# Editing an antibody Fv against a Cyclobacteriaceae toxin

The target was a toxin from Cyclobacteriaceae: MGDYKLSNAAKRDLSSIYEFGIETFGIHQARIYLNKLHKAFLILAENRELGHDVSEFAEGLRRYIFDSHAIFYLPIDSGVFIVRVLGQQMDYKKHIK

The starting Fv, with heavy (H:) and light (L:) chains each numbered sequentially: VH: QVQLKQSGAELMKPGASVKISCKATGYFRPFNAMEWVKQRPGHGLEWIGEIVIELGVTNYNEKFKGKATLTADTSSNTAYMQLSSLTSEDSAVYYCARDLQRSYYDYDSDALGFWGQGTSVTVSS VL: DIQLTQSPASLSASVGETVTITCRASGNINNRLAWYQQKQGKSPQLLVYNANNLEDGVPSRFSGSGSGTQYSLKINSLQPEDFGNYYCQHIGDLTSTFGGGTKLELK

Computed backbone of the complex, before any changes:
């Protein structure tokens, strides 16, 4: 069973998503959405090629669209490394380094 | 005010296990990791690993896999570290620490601005 | 894994002197480096983050510099409270590493 790791930037992305969710929909809905993201990360860890190749942003980078967010990740030996979790409307070049 | 308070000193026998706690009080930005650091006299600081309390996601220094186990209780905002199969090499002060929280600015600061007071673990030889 | 070589391991200096402590990484760490001060019996305290950003409340006589694999902490005009141990840290996404430390003592 694959596992996932989070970049420090992805941890901050999740923090922002959770805080926005609390303010907008309340804590119960925010927790539900974060649990869905957690499950999506586990699915990616088991199916590392599921996302689309977006190497134009960074070598080996893949993107998987989940609900209102894009999950940017790199396959690794133990599963996936989650690089960023960005809103779908965001300019990805501006937020990916 | 943000504070990290650790459990008290432990005197242990070889082969035993110990579990130390780190309780966070005040507001912490969610999903920042709680870091654990070892300091033996004369050996400086060693990073043990980290836990994201809200997800239970851990990341370990390879040296400490099998020695340290990181857990958390989200409801009490407390992180735990269990050290197993204690030897004299485990005698040290153990710290928990967290990243500084920047207010309104999305500035990348991963440095450890908040530190617990340390927990001394002494393993008799 | 990144290794950090911190030098010197110990340093004697007088109040008013300027000292420099160095931290060399085994590979490029892209300024993901912090500096800490630790006085005997106390927890470490953050001085510098991202190689050259001074933490709020830290006196301006402290400064960090460097890039790539070479980093330095400079302390201008040492004060009595500056004596103690200093550590650099590389802050990676998956791993973190501390330097071996520098003990700064009053001459």
């Amino acid at each position: 069973m694959g596992d996932y790791k989070l970049s420090n930037a992805a941890k901050r992305d999740l923090s922002s998503i959770y805080e926005f969710g609390i303010e907008t929909f309340g804590i119960h809905q925010a927790r539900i959405y974060l649990n869905k993201l957690h499950k999506a990360f586990l699915i990616l860890a088991e199916n590392r090629e599921l996302g689309h190749d977006v190497s134009e942003f960074a070598e080996g980078l893949r993107r998987y669209i989940f609900d209102s967010h894009a999950i940017f990740y790199l396959p690794i030996d133990s599963g996936v490394f989650i690089v960023r979790v960005l809103g779908q409307q965001m300019d990805y070049k501006k937020h990916i380094k | 005010q943000v504070q990290l308070k650790q459990s008290g000193a432990e005197l242990m026998k070889p082969g035993a296990s110990v579990k130390i706690s780190c309780k966070a009080t005040g507001y912490f930005r969610p999903f920042n990791a709680m870091e654990w650091v070892k300091q033996r006299p004369g050996h400086g600081l060693e990073w043990i690993g980290e836990i994201v309390i809200e997800l239970g996601v851990t990341n370990y220094n390879e040296k400490f896999k099998g020695k340290a186990t990181l857990t958390a209780d989200t409801s009490s905002n407390t992180a735990y570290m269990q050290l197993s199969s204690l030897t004299s090499e485990d005698s040290a002060v153990y710290y928990c620490a967290r990243d500084l929280q920047r207010s309104y600015y999305d500035y990348d600061s991963d440095a450890l601005g908040f530190w617990g007071q340390g927990t001394s673990v002494t393993v008799s030889s | 894994d990144i290794q950090l070589t911190q030098s010197p391991a110990s340093l004697s200096a007088s109040v008013g002197e300027t000292v420099t402590i160095t931290c060399r990484a085994s590979g490029n760490i892209n300024n993901r480096l912090a500096w800490y001060q630790q006085k005997q019996g106390k927890s470490p305290q953050l001085l510098v983050y991202n190689a050259n950003n001074l933490e709020d409340g830290v006196p301006s006589r402290f400064s960090g510099s460097g890039s790539g694999t070479q980093y330095s902490l400079k302390i201008n005009s040492l004060q009595p409270e500056d004596f103690g141990n200093y550590y650099c840290q590389h802050i990676g996404d998956l791993t973190s590493t501390f330097g071996g430390g520098t003990k700064l003592e009053l001459k």

Structures and changes in binding alike were computed, not measured.

## H:p.Leu55Val and L:p.Gly92Lys

H:Leu55 in CDR-H2 had grazed the toxin's Tyr4, Leu6, Leu14 and His38 (target residues carry no prefix), while L:Gly92 in CDR-L3 made a backbone hydrogen bond to Asn8. With valine and lysine in their places, computed binding fell sharply, and the starting design remained the parent.

The Fv adopted a different pose. H:Val55 lay against Lys11 and Leu14 and made a backbone hydrogen bond to Ser15, while L:Lys92 found no lasting partner. Neither edit could be blamed separately.

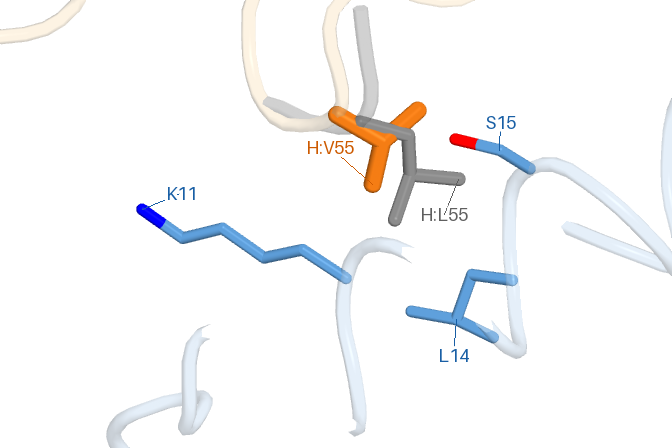
H:p.Leu55Val with the parent overlaid on the new pose, showing the old side chain in gray, the new in orange, and target Lys11, Leu14 and Ser15 in blue. Here and below, any dashes link polar atoms that lie close in one sampled model; only those that persist from model to model count as bonds in the text.

## H:p.Asp110Tyr

Tyrosine replaced H:Asp110, a CDR-H3 residue salt-bridged to Arg12. This design was a poorer predicted binder. The ring rested against Asn8 and Arg12, and the arginine exchanged its bridge to H:Asp108 for contacts with H:Asp99 and H:Asp106. Neutral packing probably could not replace a well-placed negative charge.

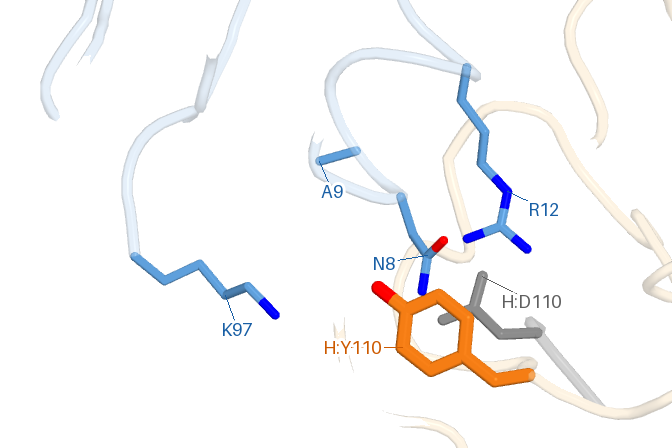
H:p.Asp110Tyr with target Asn8, Ala9, Arg12 and Lys97.

## H:p.Phe31Gln and H:p.Asp110Thr

Glutamine replaced H:Phe31 of CDR-H1, which had nestled against Leu14, Tyr18 and Leu34, and threonine replaced the aspartate paired with Arg12. The combination was predicted to be severely damaging. No reliable pose emerged, so new contacts could not be read. Losing hydrophobic packing and a charge pair together was a plausible cause.

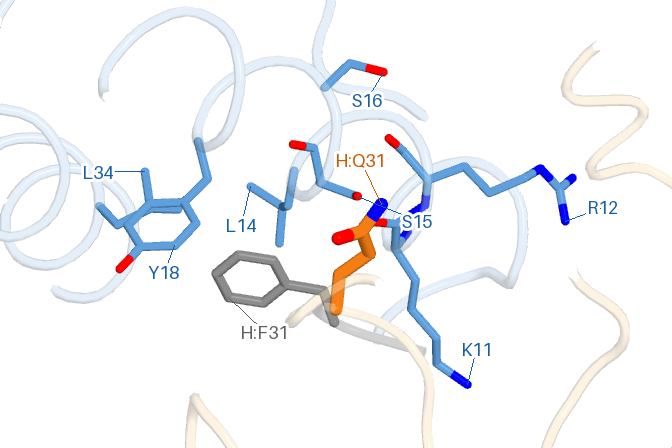
H:p.Phe31Gln overlaid on the parent's pose, with target Lys11, Arg12, Leu14, Ser15, Ser16, Tyr18 and Leu34.

## L:p.Asp93Tyr

In CDR-L3, L:Asp93 had touched Ser7 and Phe81 and hydrogen-bonded to the backbone of Asn8. Tyrosine here made a much poorer predicted binder. It kept only the Phe81 contact, and neighboring L:Gly92 also lost its bond to Asn8. The bulky ring seemed ill-suited to a site arranged around a short hydrogen-bond acceptor.

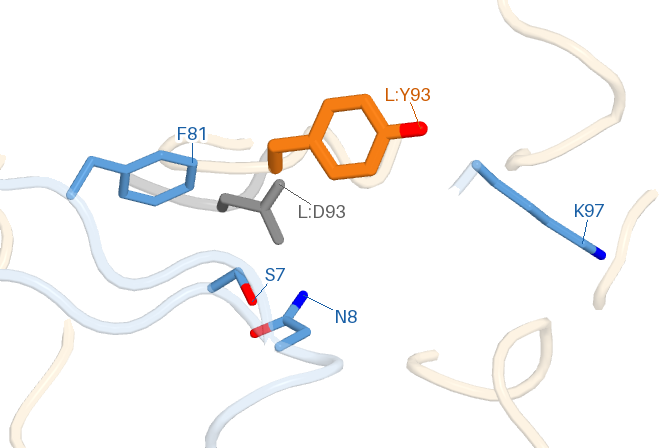
L:p.Asp93Tyr with target Ser7, Asn8, Phe81 and Lys97.

## H:p.Leu55Ile

This edit swapped H:Leu55, loosely adjoining Tyr4, Leu6, Leu14 and His38, for its isomer. Computed binding went down. Yet isoleucine packed against Tyr4 and Leu34, and H:Phe31 gained contact with Lys11, so the contacts did not explain the loss. Branching nearer the backbone may have suited the loop less well.

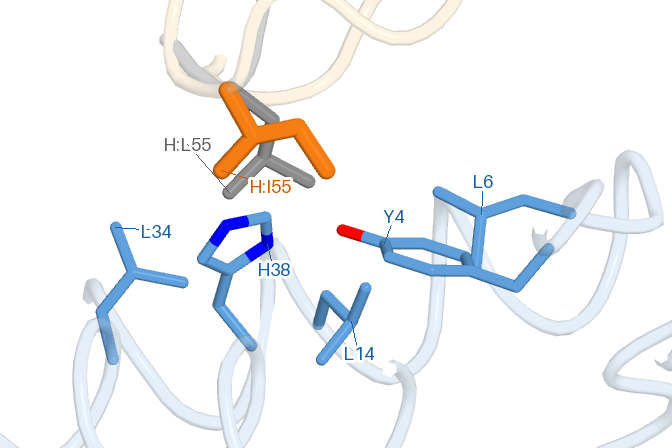
H:p.Leu55Ile with target Tyr4, Leu6, Leu14, Leu34 and His38.

## H:p.Thr58Val

H:Thr58 in CDR-H2 had hydrogen-bonded through its backbone to Lys5, on a target strand. Changing it to valine was predicted to be tolerated, without gain, and the parent was kept. The bond survived, presumably because it never required threonine's hydroxyl group.

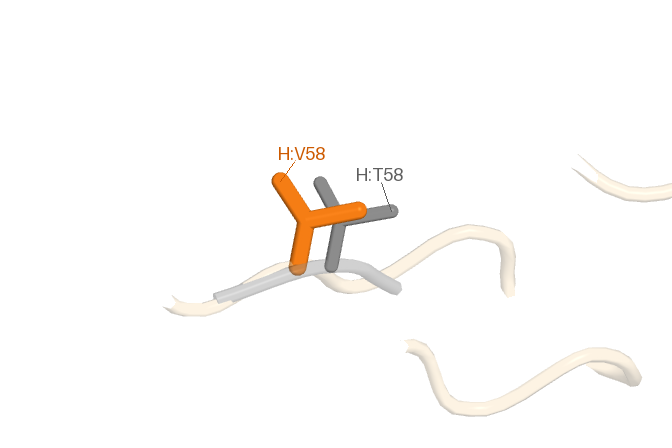
H:p.Thr58Val, with no target residue near enough to draw.

## L:p.Asp93Leu

Leucine took the place of the aspartate that met Ser7, Phe81 and the Asn8 backbone. The edit was predicted to be damaging. L:Leu93 only brushed Phe81, and the bond from L:Gly92 to Asn8 disappeared again. Because leucine resembles aspartate in shape, this suggested that polar bonding mattered here, beyond size alone.

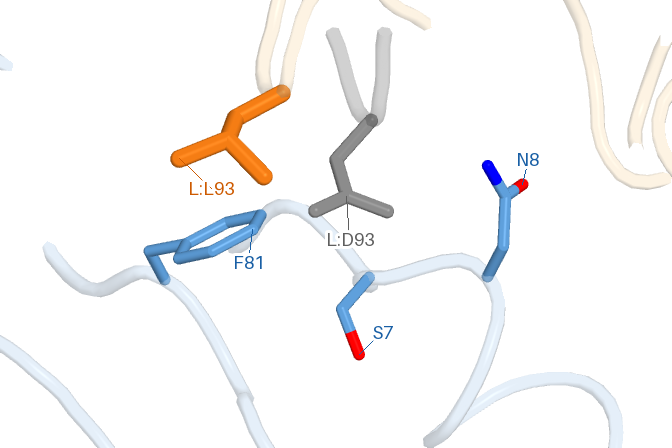
L:p.Asp93Leu with target Ser7, Asn8 and Phe81.

## H:p.Val52Met

H:Val52 of CDR-H2, which had leaned on Lys11, became methionine. Computed binding dropped, although the longer side chain retained Lys11 and also reached Leu6. The contacts offered no clear cause, but ordering a flexible methionine may have cost more than the added packing returned.

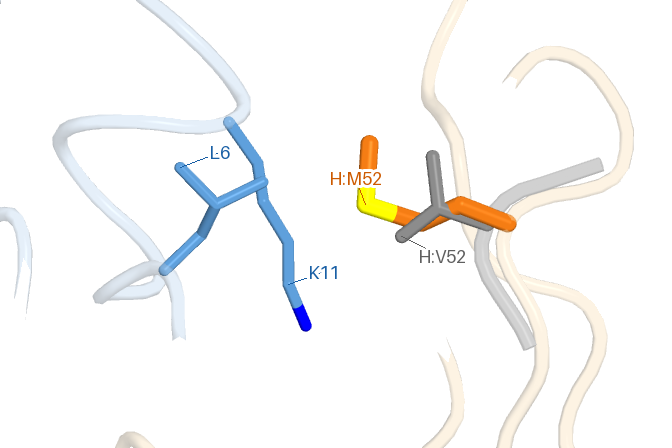
H:p.Val52Met with target Leu6 and Lys11.

## L:p.Leu94Val

L:Leu94 in CDR-L3 had spanned the strand residues Lys5 and Phe81. Shortening it to valine gave a poorer predicted binder. Valine reached only Phe81, and although H:Asn59 picked up Lys5, L:Asp93 let go of Ser7 and Asn8. Leucine's length probably helped seat this part of the loop.

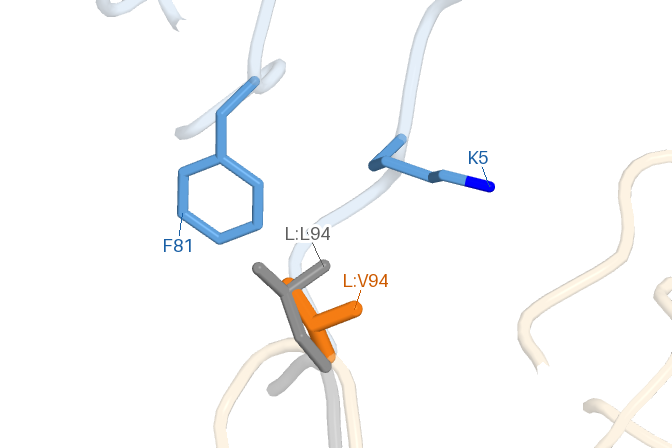
L:p.Leu94Val with target Lys5 and Phe81.

## H:p.Asn32Ser

Serine replaced H:Asn32, a CDR-H1 residue without a persistent target contact. Computed binding went up, and this design became the parent.

Serine did not engage the toxin either. Nearby H:Arg29 gained packing against Ser15 but lost its salt bridge to Glu19, and H:Asp108 lost its bridge to Arg12. These shifts did not readily explain the gain, which may have come from how the loop settled.

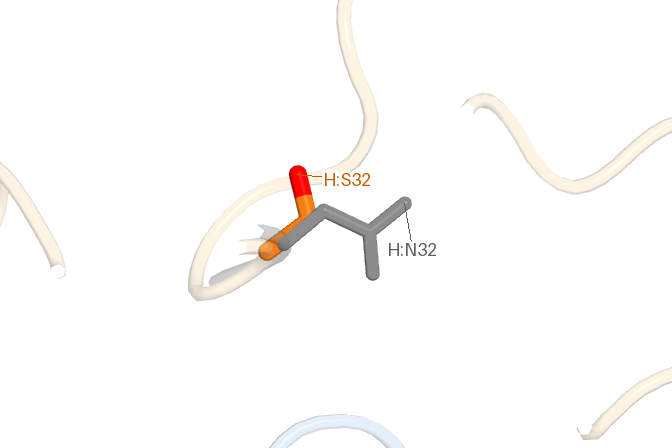
H:p.Asn32Ser, with no target residue within drawing range.

## H:p.Leu55Trp and H:p.Asp110Ile

In the new parent, H:Leu55 lay against His38, while H:Asp110 touched Asn8 and paired with Arg12. Substituting tryptophan and isoleucine was predicted to be highly damaging.

H:Trp55 spread across Tyr4, Leu14, Leu34, His38 and Phe41, whereas H:Ile110 had no stable partner. The missing salt bridge may have outweighed the broader packing, though tryptophan could also have contributed to the loss.

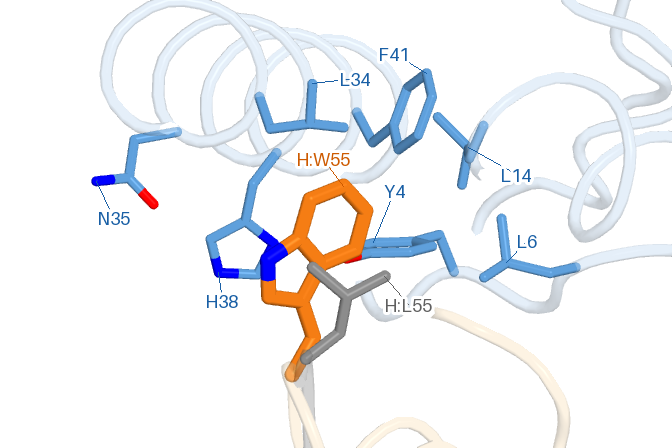
H:p.Leu55Trp with target Tyr4, Leu6, Leu14, Leu34, Asn35, His38 and Phe41.

## H:p.Glu54Leu and H:p.Leu100Pro

Neither H:Glu54 in CDR-H2 nor H:Leu100 in CDR-H3 had consistently touched the toxin. Replacing them with leucine and proline was predicted to be advantageous, and both edits joined H:Ser32 in the parent.

H:Leu54 settled against Tyr18 and Leu34, while H:Pro100 made no lasting contact. H:Arg29 gained bonds to Ser16 and Glu19 and H:Phe31 reached Lys11, although H:Pro30 lost its backbone bond to Ser15. Leucine plausibly extended the hydrophobic patch around H:Phe31, and proline may have stiffened CDR-H3, but neither was tested alone.

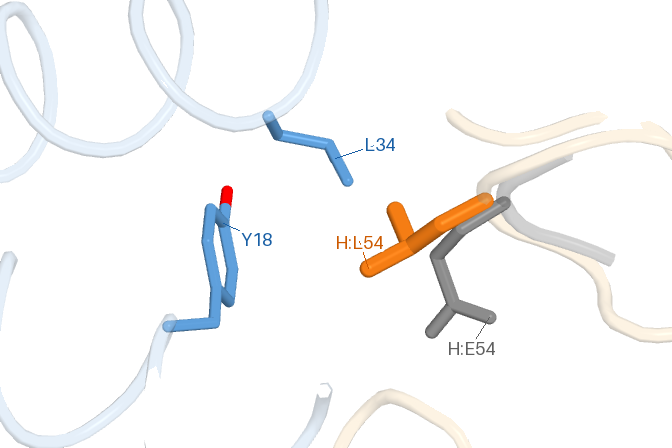
H:p.Glu54Leu with target Tyr18 and Leu34.

## H:p.Ser103Trp and H:p.Tyr104Pro

In CDR-H3, H:Ser103 had skimmed Arg12, and H:Tyr104 had lightly met Arg12, Ser16 and Glu19. Tryptophan and proline left computed binding essentially unchanged, so the parent stayed. Neither new residue held on to the target, suggesting that the earlier glancing contacts contributed little.

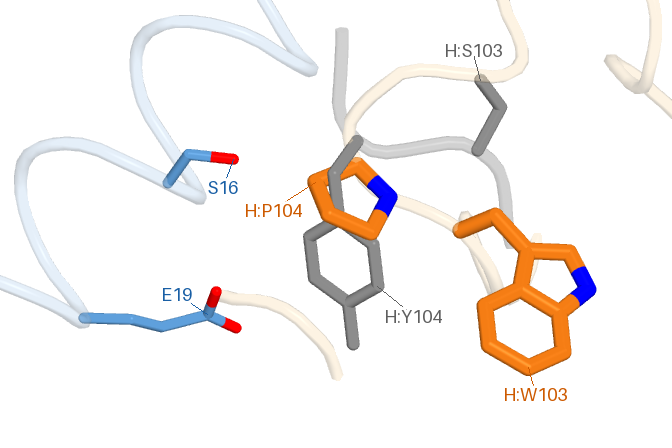
H:p.Ser103Trp and H:p.Tyr104Pro with target Ser16 and Glu19.

## H:p.Asp110Glu

This edit lengthened the acidic side chain that touched Asn8 and bridged to Arg12. The design was a comparable predicted binder and was not carried forward. Glutamate preserved both interactions. Since every design with an uncharged residue here had fared worse, charge appeared more important than exact length.

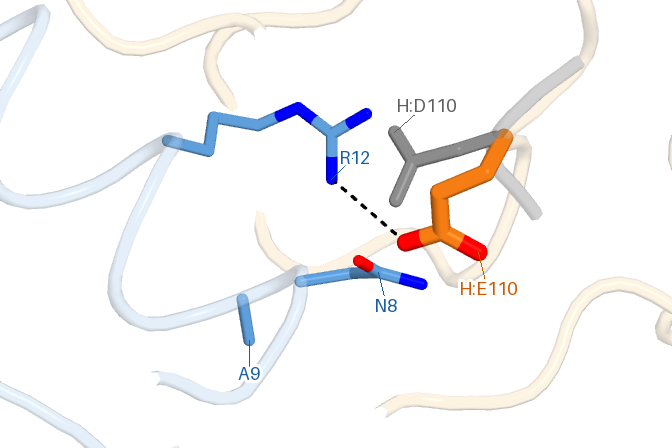
H:p.Asp110Glu with target Asn8, Ala9 and Arg12.

## H:p.Tyr105Gln and L:p.Gly92His

Glutamine replaced H:Tyr105 of CDR-H3, which just reached Met90, and histidine replaced L:Gly92, whose backbone bonded to Asn8. The pair was predicted to be tolerated but did not displace the parent. H:Gln105 had no regular partner, and L:His92 merely grazed Asn8. That backbone bond therefore seemed dispensable, at least in this combination.

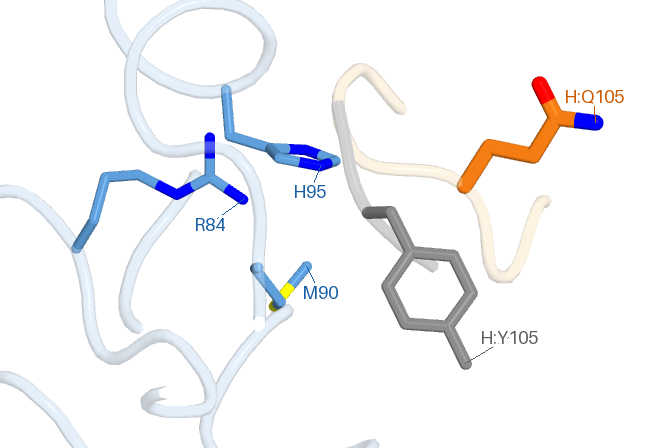
H:p.Tyr105Gln with target Arg84, Met90 and His95.

## H:p.Thr58Ile

H:Thr58, still bonded through its backbone to Lys5, became isoleucine. Computed binding held about level, and the parent was retained. As with valine, the bond persisted, consistent with a position that worked mainly through its backbone.

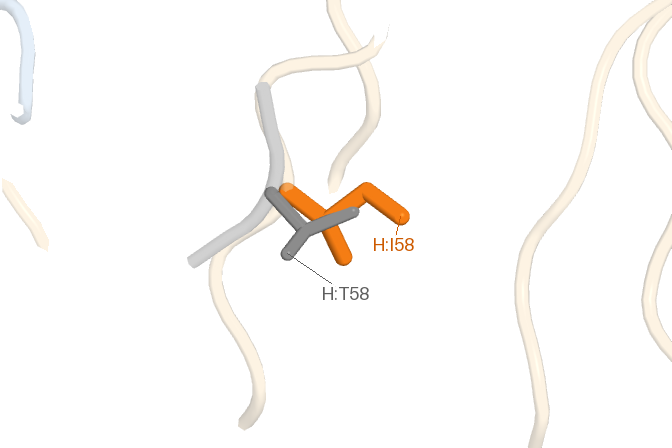
H:p.Thr58Ile, with no target residue close enough to show.

## The final design

The best design overall carried H:p.Asn32Ser, H:p.Glu54Leu and H:p.Leu100Pro. It was a far better predicted binder than the start, with a confidently modelled interface.

Its sequence was: VH: QVQLKQSGAELMKPGASVKISCKATGYFRPFSAMEWVKQRPGHGLEWIGEIVILLGVTNYNEKFKGKATLTADTSSNTAYMQLSSLTSEDSAVYYCARDPQRSYYDYDSDALGFWGQGTSVTVSS VL: DIQLTQSPASLSASVGETVTITCRASGNINNRLAWYQQKQGKSPQLLVYNANNLEDGVPSRFSGSGSGTQYSLKINSLQPEDFGNYYCQHIGDLTSTFGGGTKLELK

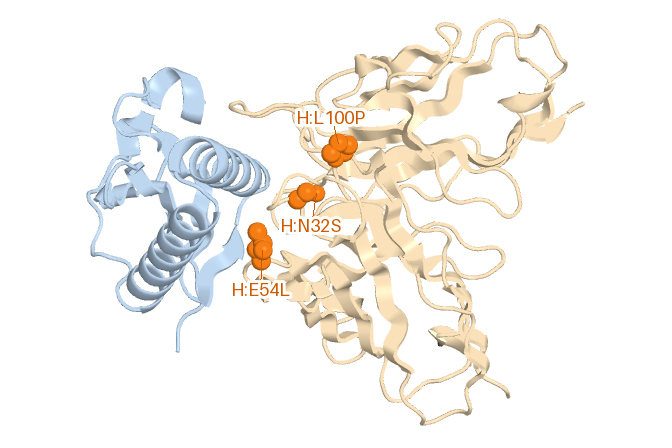
The final complex, with the target pale blue, the binder pale orange, and side chains that differ from the start as orange spheres.

## What this target wanted from a binder

The predictions favored hydrophobic cover over the helical residues Leu14, Tyr18, Leu34 and His38, supplied by aromatic H:Phe31 together with H:Leu54 and H:Leu55. They also favored an acid at H:110, either aspartate or glutamate, facing Arg12. Salt bridges from H:Glu50 to Lys11 and H:Arg29 to Glu19 complemented these contacts, though neither position was edited.

On the light chain, the preferred residues were short, polar L:Asp93 at the Asn8 backbone and L:Leu94, long enough to span Lys5 and Phe81. Compact H:Val52 suited Lys11, and serine was favored at H:32 despite lacking a direct contact. H:58 accepted valine or isoleucine, and H:103 to H:105 tolerated substantial change.

The predictions argued against removing the charge at H:110, placing hydrophobic residues at L:93, shortening L:94, lengthening H:52 or putting a β-branched residue at H:55. Extra packing alone was an unreliable guide to better computed binding.